# A helical minibinder on the surface of FlgN

The starting design is a 93-residue minibinder that lays two helices against a largely helical site on the FlgN protein of Enterocloster clostridioformis.

Target sequence: MEQVPVHAAPFDEFAEVLKQLTEAVDILTQMEVQKAHAAANSQHNLIAGFLNPEQAQILKLRGLEQKRTRLAQTLGWEGLTFRQILEQPENSQKECLSPLFAQLEAGVKRLTDTRTSADRVIKLRLRELEAAIAGKEGSSCPGDGNAPAPSRFKDRYV

Starting binder sequence: MEDDEEDEYERREAELFRMLKEALKAFRRFRKELKEKKEEADEEEKEEKELKGEAAFLEFLYILNALLEELEEPLGWVGESEEHKKDKGKKKQ

Here is the predicted structure of the unmutated complex.
């Protein structure tokens, strides 16, 4: 049982995995900015250039998370959140882990905010395209009279 | 109990990966049709295919973002804020 070794331990590997997770999250955040820009400007050519790199980062992130989970199990932290881990370790471990968790947490918040903004752009564009597609399918010959009820009619029924 | 929650999480993740594969296939089909420059009959048909292709690409991006959101949860990043868990829905169901 290797609780204390600073040198060889799964703890050093766990700290390294946290740094690598932060790196992957930062790269994904940069890709989210490009994704939102491409979606807003219909830049299909730029999108083809980053598909493979984003898939690679997602696979890397998943592998790192699996490794983090195995290392946490070895360290006796199975199923614990970052906050719960910081409540348990000795002072030397807290001083090492606290900045690593803070950096990862800050990176995840930036990724979340950027992803949320990209999601809004993507959703707006999807709605516009779906409306344009539906208009083309229905606008060429709308005179059959079997069209669905207007939305005002459904509102009245509510 | 805890096994049931892990099974549900794994099922959601597997479903997102399946949706991602389908969206990627649709995007690849769209790219193939555009590059082959098939002489379809009308410009209106070409415009409609371009719109549908663009929609398929945007759906791929959206599904990819949903997968990223799901991966944030297992890392414990969101566990710091329990209110966000409750807002996302019922986890005990």
């Amino acid at each position: 049982m290797e609780q204390v070794p600073v040198h060889a331990a799964p703890f050093d590997e766990f700290a390294e995995v946290l740094k690598q997770l932060t790196e992957a999250v930062d790269i994904l955040t940069q890709m989210e900015v490009q994704k939102a820009h491409a979606a807003a400007n219909s830049q299909h050519n730029l999108i083809a250039g980053f598909l493979n790199p984003e898939q690679a980062q997602i696979l890397k992130l998943r592998g790192l998370e699996q490794k983090r989970t195995r290392l946490a199990q070895t360290l006796g932290w199975e199923g614990l959140t970052f906050r719960q881990i910081l409540e348990q370790p000795e002072n030397s471990q807290k001083e090492c882990l606290s900045p690593l968790f803070a950096q990862l947490e800050a990176g995840v918040k930036r990724l979340t905010d950027t992803r949320t903004s990209a999601d809004r752009v993507i959703k707006l564009r999807l709605r516009e395209l779906e409306a344009a597609i539906a208009g083309k399918e229905g606008s060429s010959c709308p005179g059959d009279g079997n069209a669905p009820a207007p939305s005002r009619f459904k509102d009245r029924y509510v | 109990m805890e096994d049931d929650e892990e099974d549900e999480y794994e099922r959601r993740e597997a479903e997102l990966f399946r949706m991602l594969k389908e969206a990627l296939k649709a995007f690849r089909r769209f790219r193939k049709e555009l590059k082959e420059k098939k002489e379809e009959a009308d410009e209106e048909e070409k415009e409609e295919k371009e719109l549908k292709g663009e929609a398929a690409f945007l759906e791929f991006l959206y599904i990819l973002n949903a997968l990223l959101e799901e991966l944030e949860e297992p890392l414990g990043w969101v566990g710091e804020s329990e209110e966000h868990k409750k807002d996302k829905g019922k986890k005990k169901q």

The binder's second helix supplies most of the contacts, running from target Lys136 near one end, past Ile47 and Ile122, to Arg115 and Thr112 toward the other. Its first helix reaches target Arg62 and Leu51. Structures and effects alike come from a model's assessment of the interface, not from measurement. Each step mutates the baseline, meaning the best design so far, and is compared with it.

## The middle of the second helix

Step 1 makes p.Asn65Leu. Binder Asn65 hydrogen-bonds to target Glu32, Lys35 and Asp119 and rests against Arg115. Predicted affinity falls sharply, and the variant cannot be placed on the target with confidence. Leucine is close to asparagine in size, so the likely cost lies in setting a side chain that cannot hydrogen-bond among charged groups.

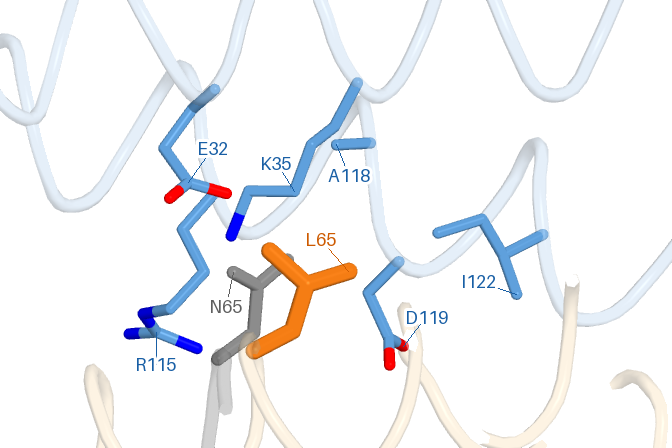
The p.Asn65Leu site, with the old side chain in gray, the new one in orange, and target residues including Glu32, Lys35 and Asp119 in blue. Throughout, dashed lines are the polar contacts of just the one model drawn; the text goes by what most predictions agree on, which may be fewer bonds.

In step 2, p.Leu61Trp replaces a leucine that lies against target Lys35 and Ile122. The mutation is predicted to be severely damaging. No reliable binding arrangement emerges, which suggests that the bulky indole does not fit where leucine does.

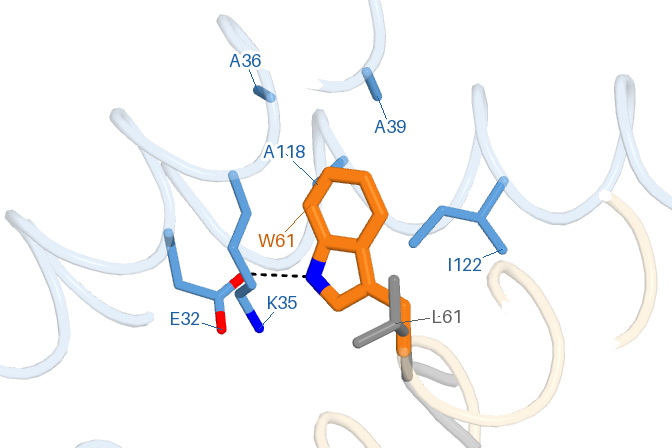
Mutation p.Leu61Trp beside target Lys35, Ala39 and Ile122.

Step 3, p.Phe57Trp, enlarges a ring that contacts target Ile47. The variant underperforms in silico. Tryptophan keeps that contact and also reaches target Ala38, Ala39, Ser42, Gln43 and His44, while binder Leu51 loses target Lys136. Touching more residues need not mean fitting better, and the larger ring may disturb how the rest of the helix sits.

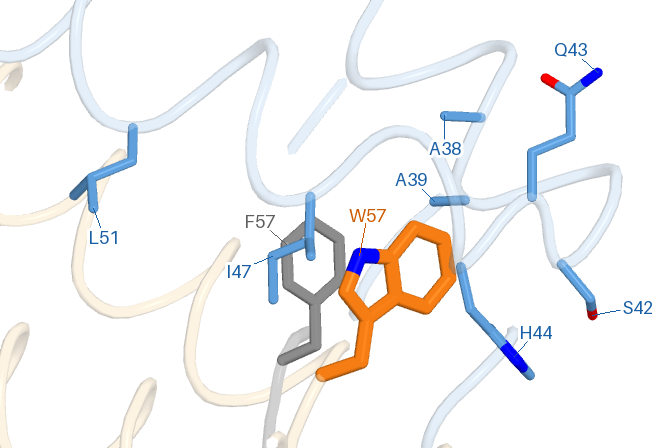
Mutation p.Phe57Trp with target Ala38, Ser42, His44 and Ile47.

## The surface around target Ile58 and Arg62

Step 4 combines p.Phe17Asn/p.Leu68Pro/p.Leu75Thr. Binder Phe17 grazes target Arg62, binder Leu68 sits among target Leu28, Glu32, Ile58 and Arg115, and binder Leu75 meets target Leu21. Predicted affinity is far lower, so the starting design remains the baseline. The modelled complex is too uncertain to show new contacts. Proline within a helix is a plausible culprit, but three large hydrophobic side chains disappear together and their effects cannot be separated.

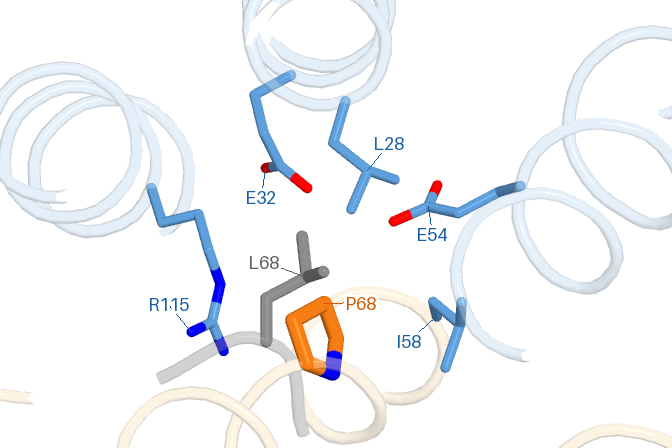
Mutation p.Leu68Pro among target Leu28, Glu32, Ile58 and Arg115.

Step 5 introduces p.Glu13Met in the first helix, where the glutamate forms a salt bridge with target Arg62. Predicted affinity rises greatly, and this variant becomes the baseline. Methionine lies against Arg62, while binder Glu10 takes over the salt bridge. Arginine offers both a charged tip and a hydrocarbon stem, and the gain may come from giving it a nonpolar neighbor while preserving a charge partner.

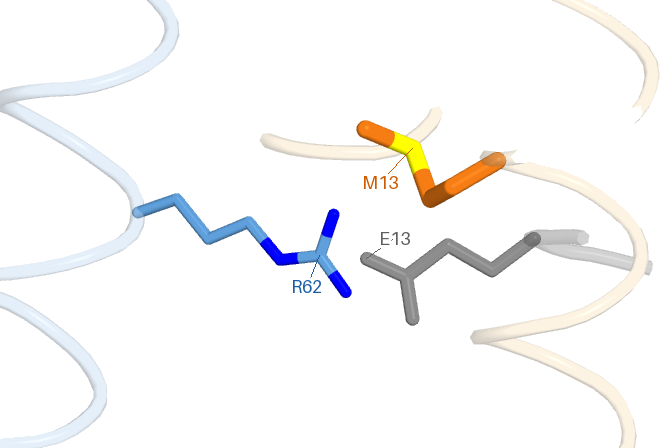
Mutation p.Glu13Met next to target Arg62.

## The face between target Lys35 and Lys136

Step 6 tests p.Phe57Gln, at a ring that now touches target His44 and Ile47. The change is computed to be unfavorable. Glutamine retains only Ile47, and amid several nearby adjustments binder Phe27 also loses target His44. A flexible amide probably covers this patch less well than a phenyl ring.

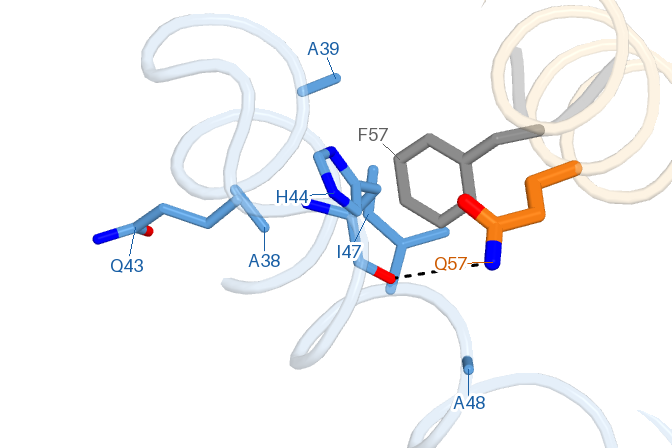
Mutation p.Phe57Gln near target Gln43, His44 and Ile47.

With p.Asn65Ser, step 7 shortens the residue that hydrogen-bonds to target Glu32, Lys35 and Asp119. The variant underperforms in silico by a wide margin. Serine only brushes target Lys35, Arg115 and Asp119. Taken with the leucine result, this suggests that the site needs both hydrogen-bonding groups and enough reach to deliver them.

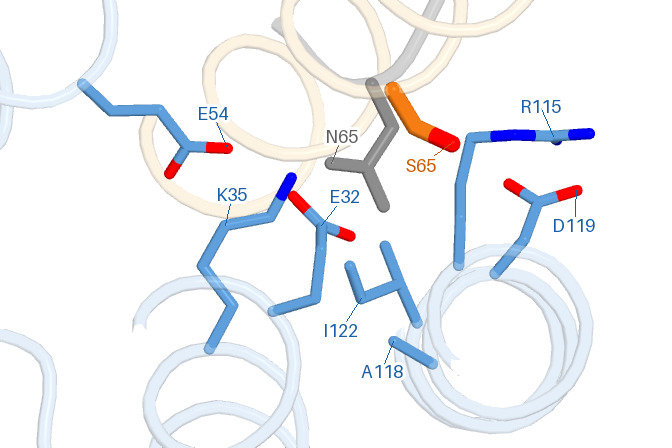
Mutation p.Asn65Ser amid target Glu32, Lys35, Arg115 and Asp119.

Step 8 makes p.Glu54Asn. The binder glutamate hydrogen-bonds to target Ser42, pairs with Arg125 and leans on Leu129. The mutation is predicted to be tolerated, with no clear change, and is not carried forward. Asparagine keeps only the Leu129 contact. The lost polar interactions may contribute little more than it costs to strip water from a carboxylate.

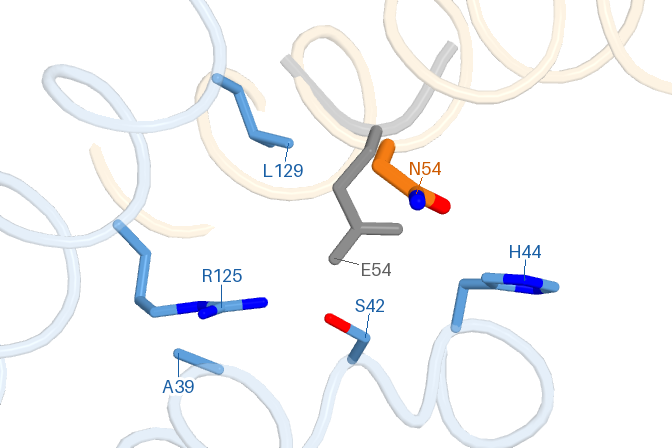
Mutation p.Glu54Asn with target Ser42, Arg125 and Leu129.

Step 9 brings together p.Arg12Leu/p.Leu51Gln/p.Leu58Phe. Binder Arg12 has no lasting target contact, Leu51 covers target Ala132, Ile133 and Lys136, and binder Leu58 nestles among target Ala39, Arg125, Leu126 and Leu129. Predicted affinity falls steeply. Binder Leu12 stays unengaged, Gln51 holds only target Ile133, and Phe58 adds target Ile122. The binder also shifts, and its Glu10 loses the salt bridge to target Arg62. Reduced nonpolar cover at position 51 or crowding at 58 could be responsible, but neither is tested alone.

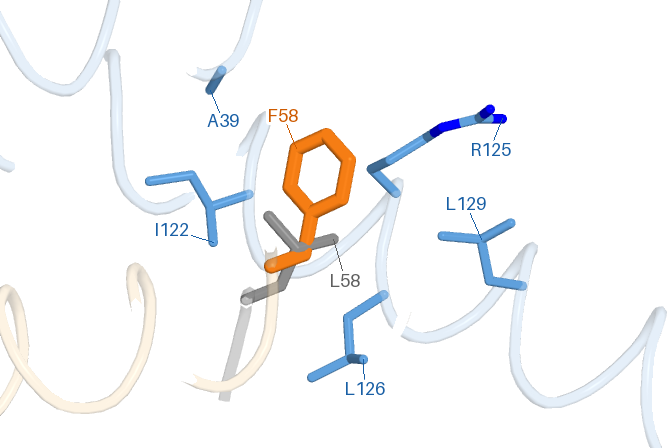
Mutation p.Leu58Phe among target Ala39, Ile122, Arg125, Leu126 and Leu129.

In step 10, p.Leu58Val puts a smaller side chain into that same pocket of target Ala39, Arg125, Leu126 and Leu129. Predicted affinity is about unchanged, and the baseline keeps leucine. Valine trades Ala39 for target Ile122, while binder Leu61 picks up Ala39. The neighboring residue thus appears to compensate for a modest loss of volume.

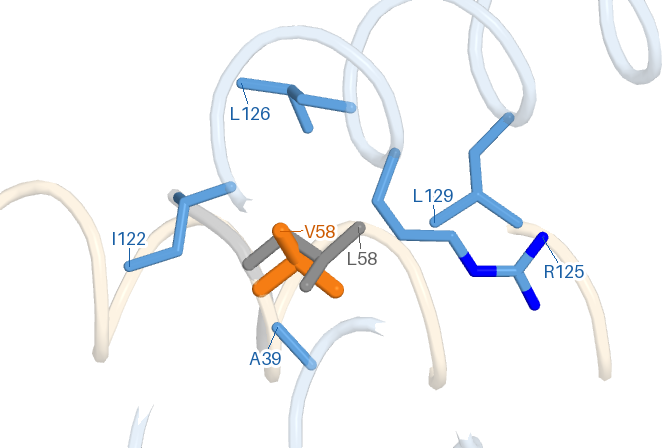
Mutation p.Leu58Val beside target Ala39, Ile122, Leu126 and Leu129.

## The helix ends

Step 11 applies p.Glu2Arg/p.Tyr9Ile/p.Gly79Ile. Binder Glu2 makes no persistent contact, Tyr9 skims target Arg62, and Gly79, at the end of the second helix, lightly touches target Arg83 and Glu105. The variant outperforms the baseline in silico, and all three mutations are carried forward. Binder Arg2 just reaches target Gln73 and Ile9 has no regular partner, whereas Ile79 settles against target Phe82, Glu105 and Val108. Binder Glu6 also gains a hydrogen bond to target Gln66. The added packing at position 79 is an attractive explanation, although no variant isolates it.

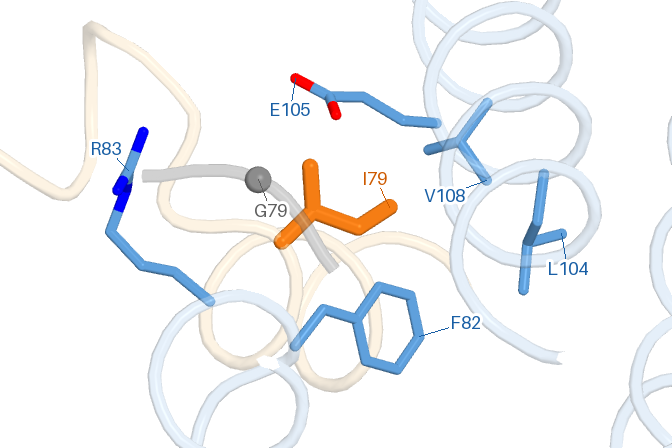
Mutation p.Gly79Ile with target Phe82, Leu104, Glu105 and Val108.

## Positions facing target Leu126, Arg62 and Ile47

Step 12, p.Ala55Pro, changes a second-helix residue in only glancing contact with target Leu126 and Leu129. It is computed to be strongly unfavorable. Proline grazes target Ile133, binder Glu47 loses its salt bridge to target Lys136, and binder Glu6 loses target Gln66. Proline lacks the backbone amide hydrogen that a helix uses, so local distortion is a likely cause even where the side chain contributes little.

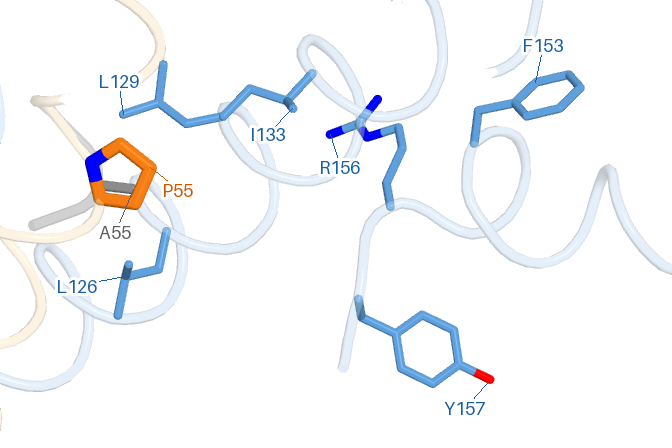
Mutation p.Ala55Pro near target Leu126, Leu129 and Ile133.

Step 13 makes p.Met13Ser, replacing the methionine that lies against target Arg62. Predicted affinity is much lower. Serine scarcely reaches the arginine, and the bond from binder Glu6 to target Gln66 is among the contacts lost. Since both glutamate and serine trail methionine, its advantage seems to come from a long nonpolar side chain rather than simply from removing a charge.

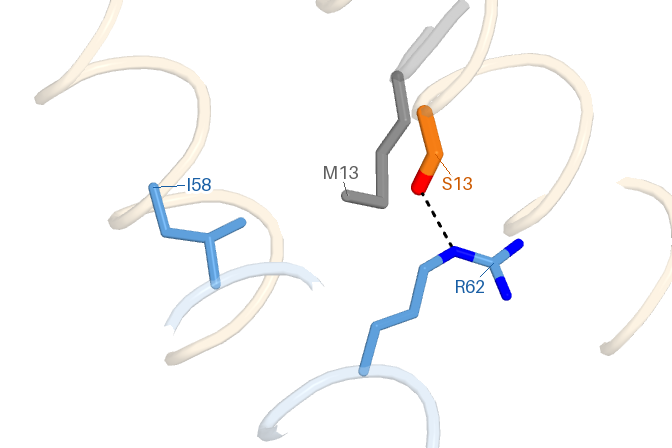
Mutation p.Met13Ser beside target Ile58 and Arg62.

In step 14, p.Phe57Leu exchanges a ring that in this baseline contacts target Ala38, Gln43, His44 and Ile47. The mutation is predicted to be highly damaging. Leucine holds only His44 and Ile47, and the first helix loses contacts made by binder Glu6, Leu24 and Phe27. Hydrophobicity alone appears insufficient here, and the breadth and flatness of the ring probably matter.

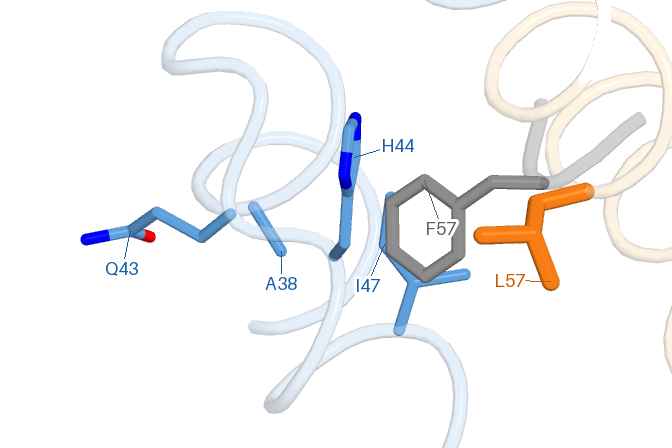
Mutation p.Phe57Leu with target Ala38, Gln43, His44 and Ile47.

Step 15 combines p.Lys52Tyr/p.Leu58Lys/p.Leu75Lys. Binder Lys52 rests on target Ile133, binder Leu58 occupies its pocket by target Leu126 and Leu129, and binder Leu75 now meets target Glu65 and Val108. Predicted affinity falls far below that of the baseline, and no dependable placement is found. Burying lysine charges where leucines sat would be costly, particularly beside target Arg125, but the blame cannot be assigned to one mutation.

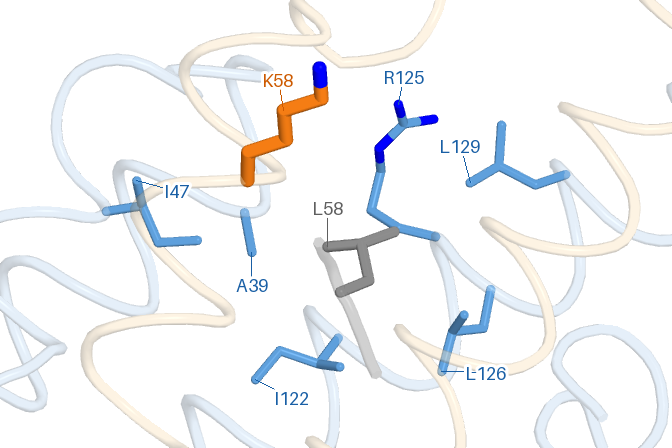
Mutation p.Leu58Lys, overlaid on the baseline's pose, with target Ala39, Arg125, Leu126 and Leu129.

Step 16 introduces p.Phe57Asp at the ring lying against target Ala38, Gln43, His44 and Ile47. The variant greatly underperforms in silico. Aspartate keeps His44 and Ile47, but the binder shifts, bringing its Glu59 near the like charge of target Glu130. A short, charged side chain is probably a poor substitute for the ring, consistent with the other replacements at this position.

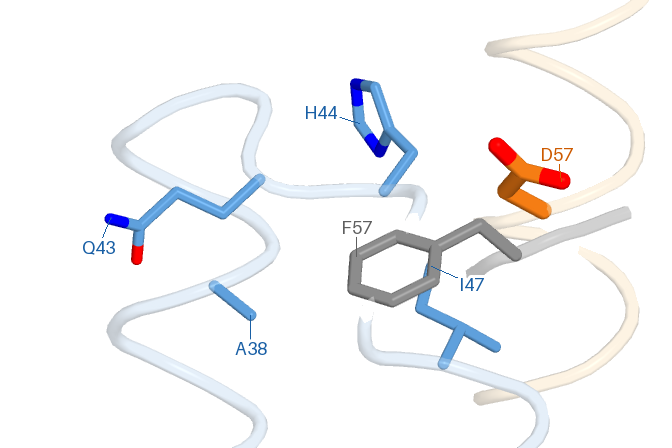
Mutation p.Phe57Asp facing target Ala38, Gln43, His44 and Ile47.

## The interface as a whole

The best design is the one from step 11, carrying p.Glu2Arg/p.Tyr9Ile/p.Glu13Met/p.Gly79Ile. Its predicted affinity is far higher than that of the starting design, and its interface is modelled with confidence.

Final binder sequence: MRDDEEDEIERRMAELFRMLKEALKAFRRFRKELKEKKEEADEEEKEEKELKGEAAFLEFLYILNALLEELEEPLGWVIESEEHKKDKGKKKQ

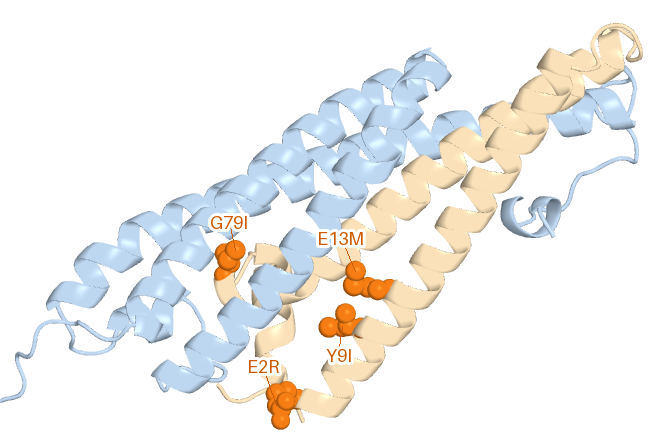
The whole final complex, with the target in pale blue, the binder in pale orange, and side chains that differ from the start as orange spheres.

The predictions favor a binder with an unbroken second helix and closely matched side chains at its center. These are asparagine at position 65 to bridge target Glu32, Lys35 and Asp119, leucine rather than a bulky ring at 61, and phenylalanine at 57 against target His44 and Ile47. On the first helix, they favor methionine at 13 against target Arg62, with a nearby glutamate supplying the salt bridge.

Isoleucine at binder position 79 and leucines at 51, 68 and 75 also belong to the favored pattern, although the evidence for them comes only from combined mutations. There is some latitude at 54, which accepts asparagine, and at 58, which accepts valine. The predictions argue against proline within the second helix's contact stretch, serine at 13 or 65, a nonpolar residue at 65, and charged side chains in place of the hydrophobic ones that face the target.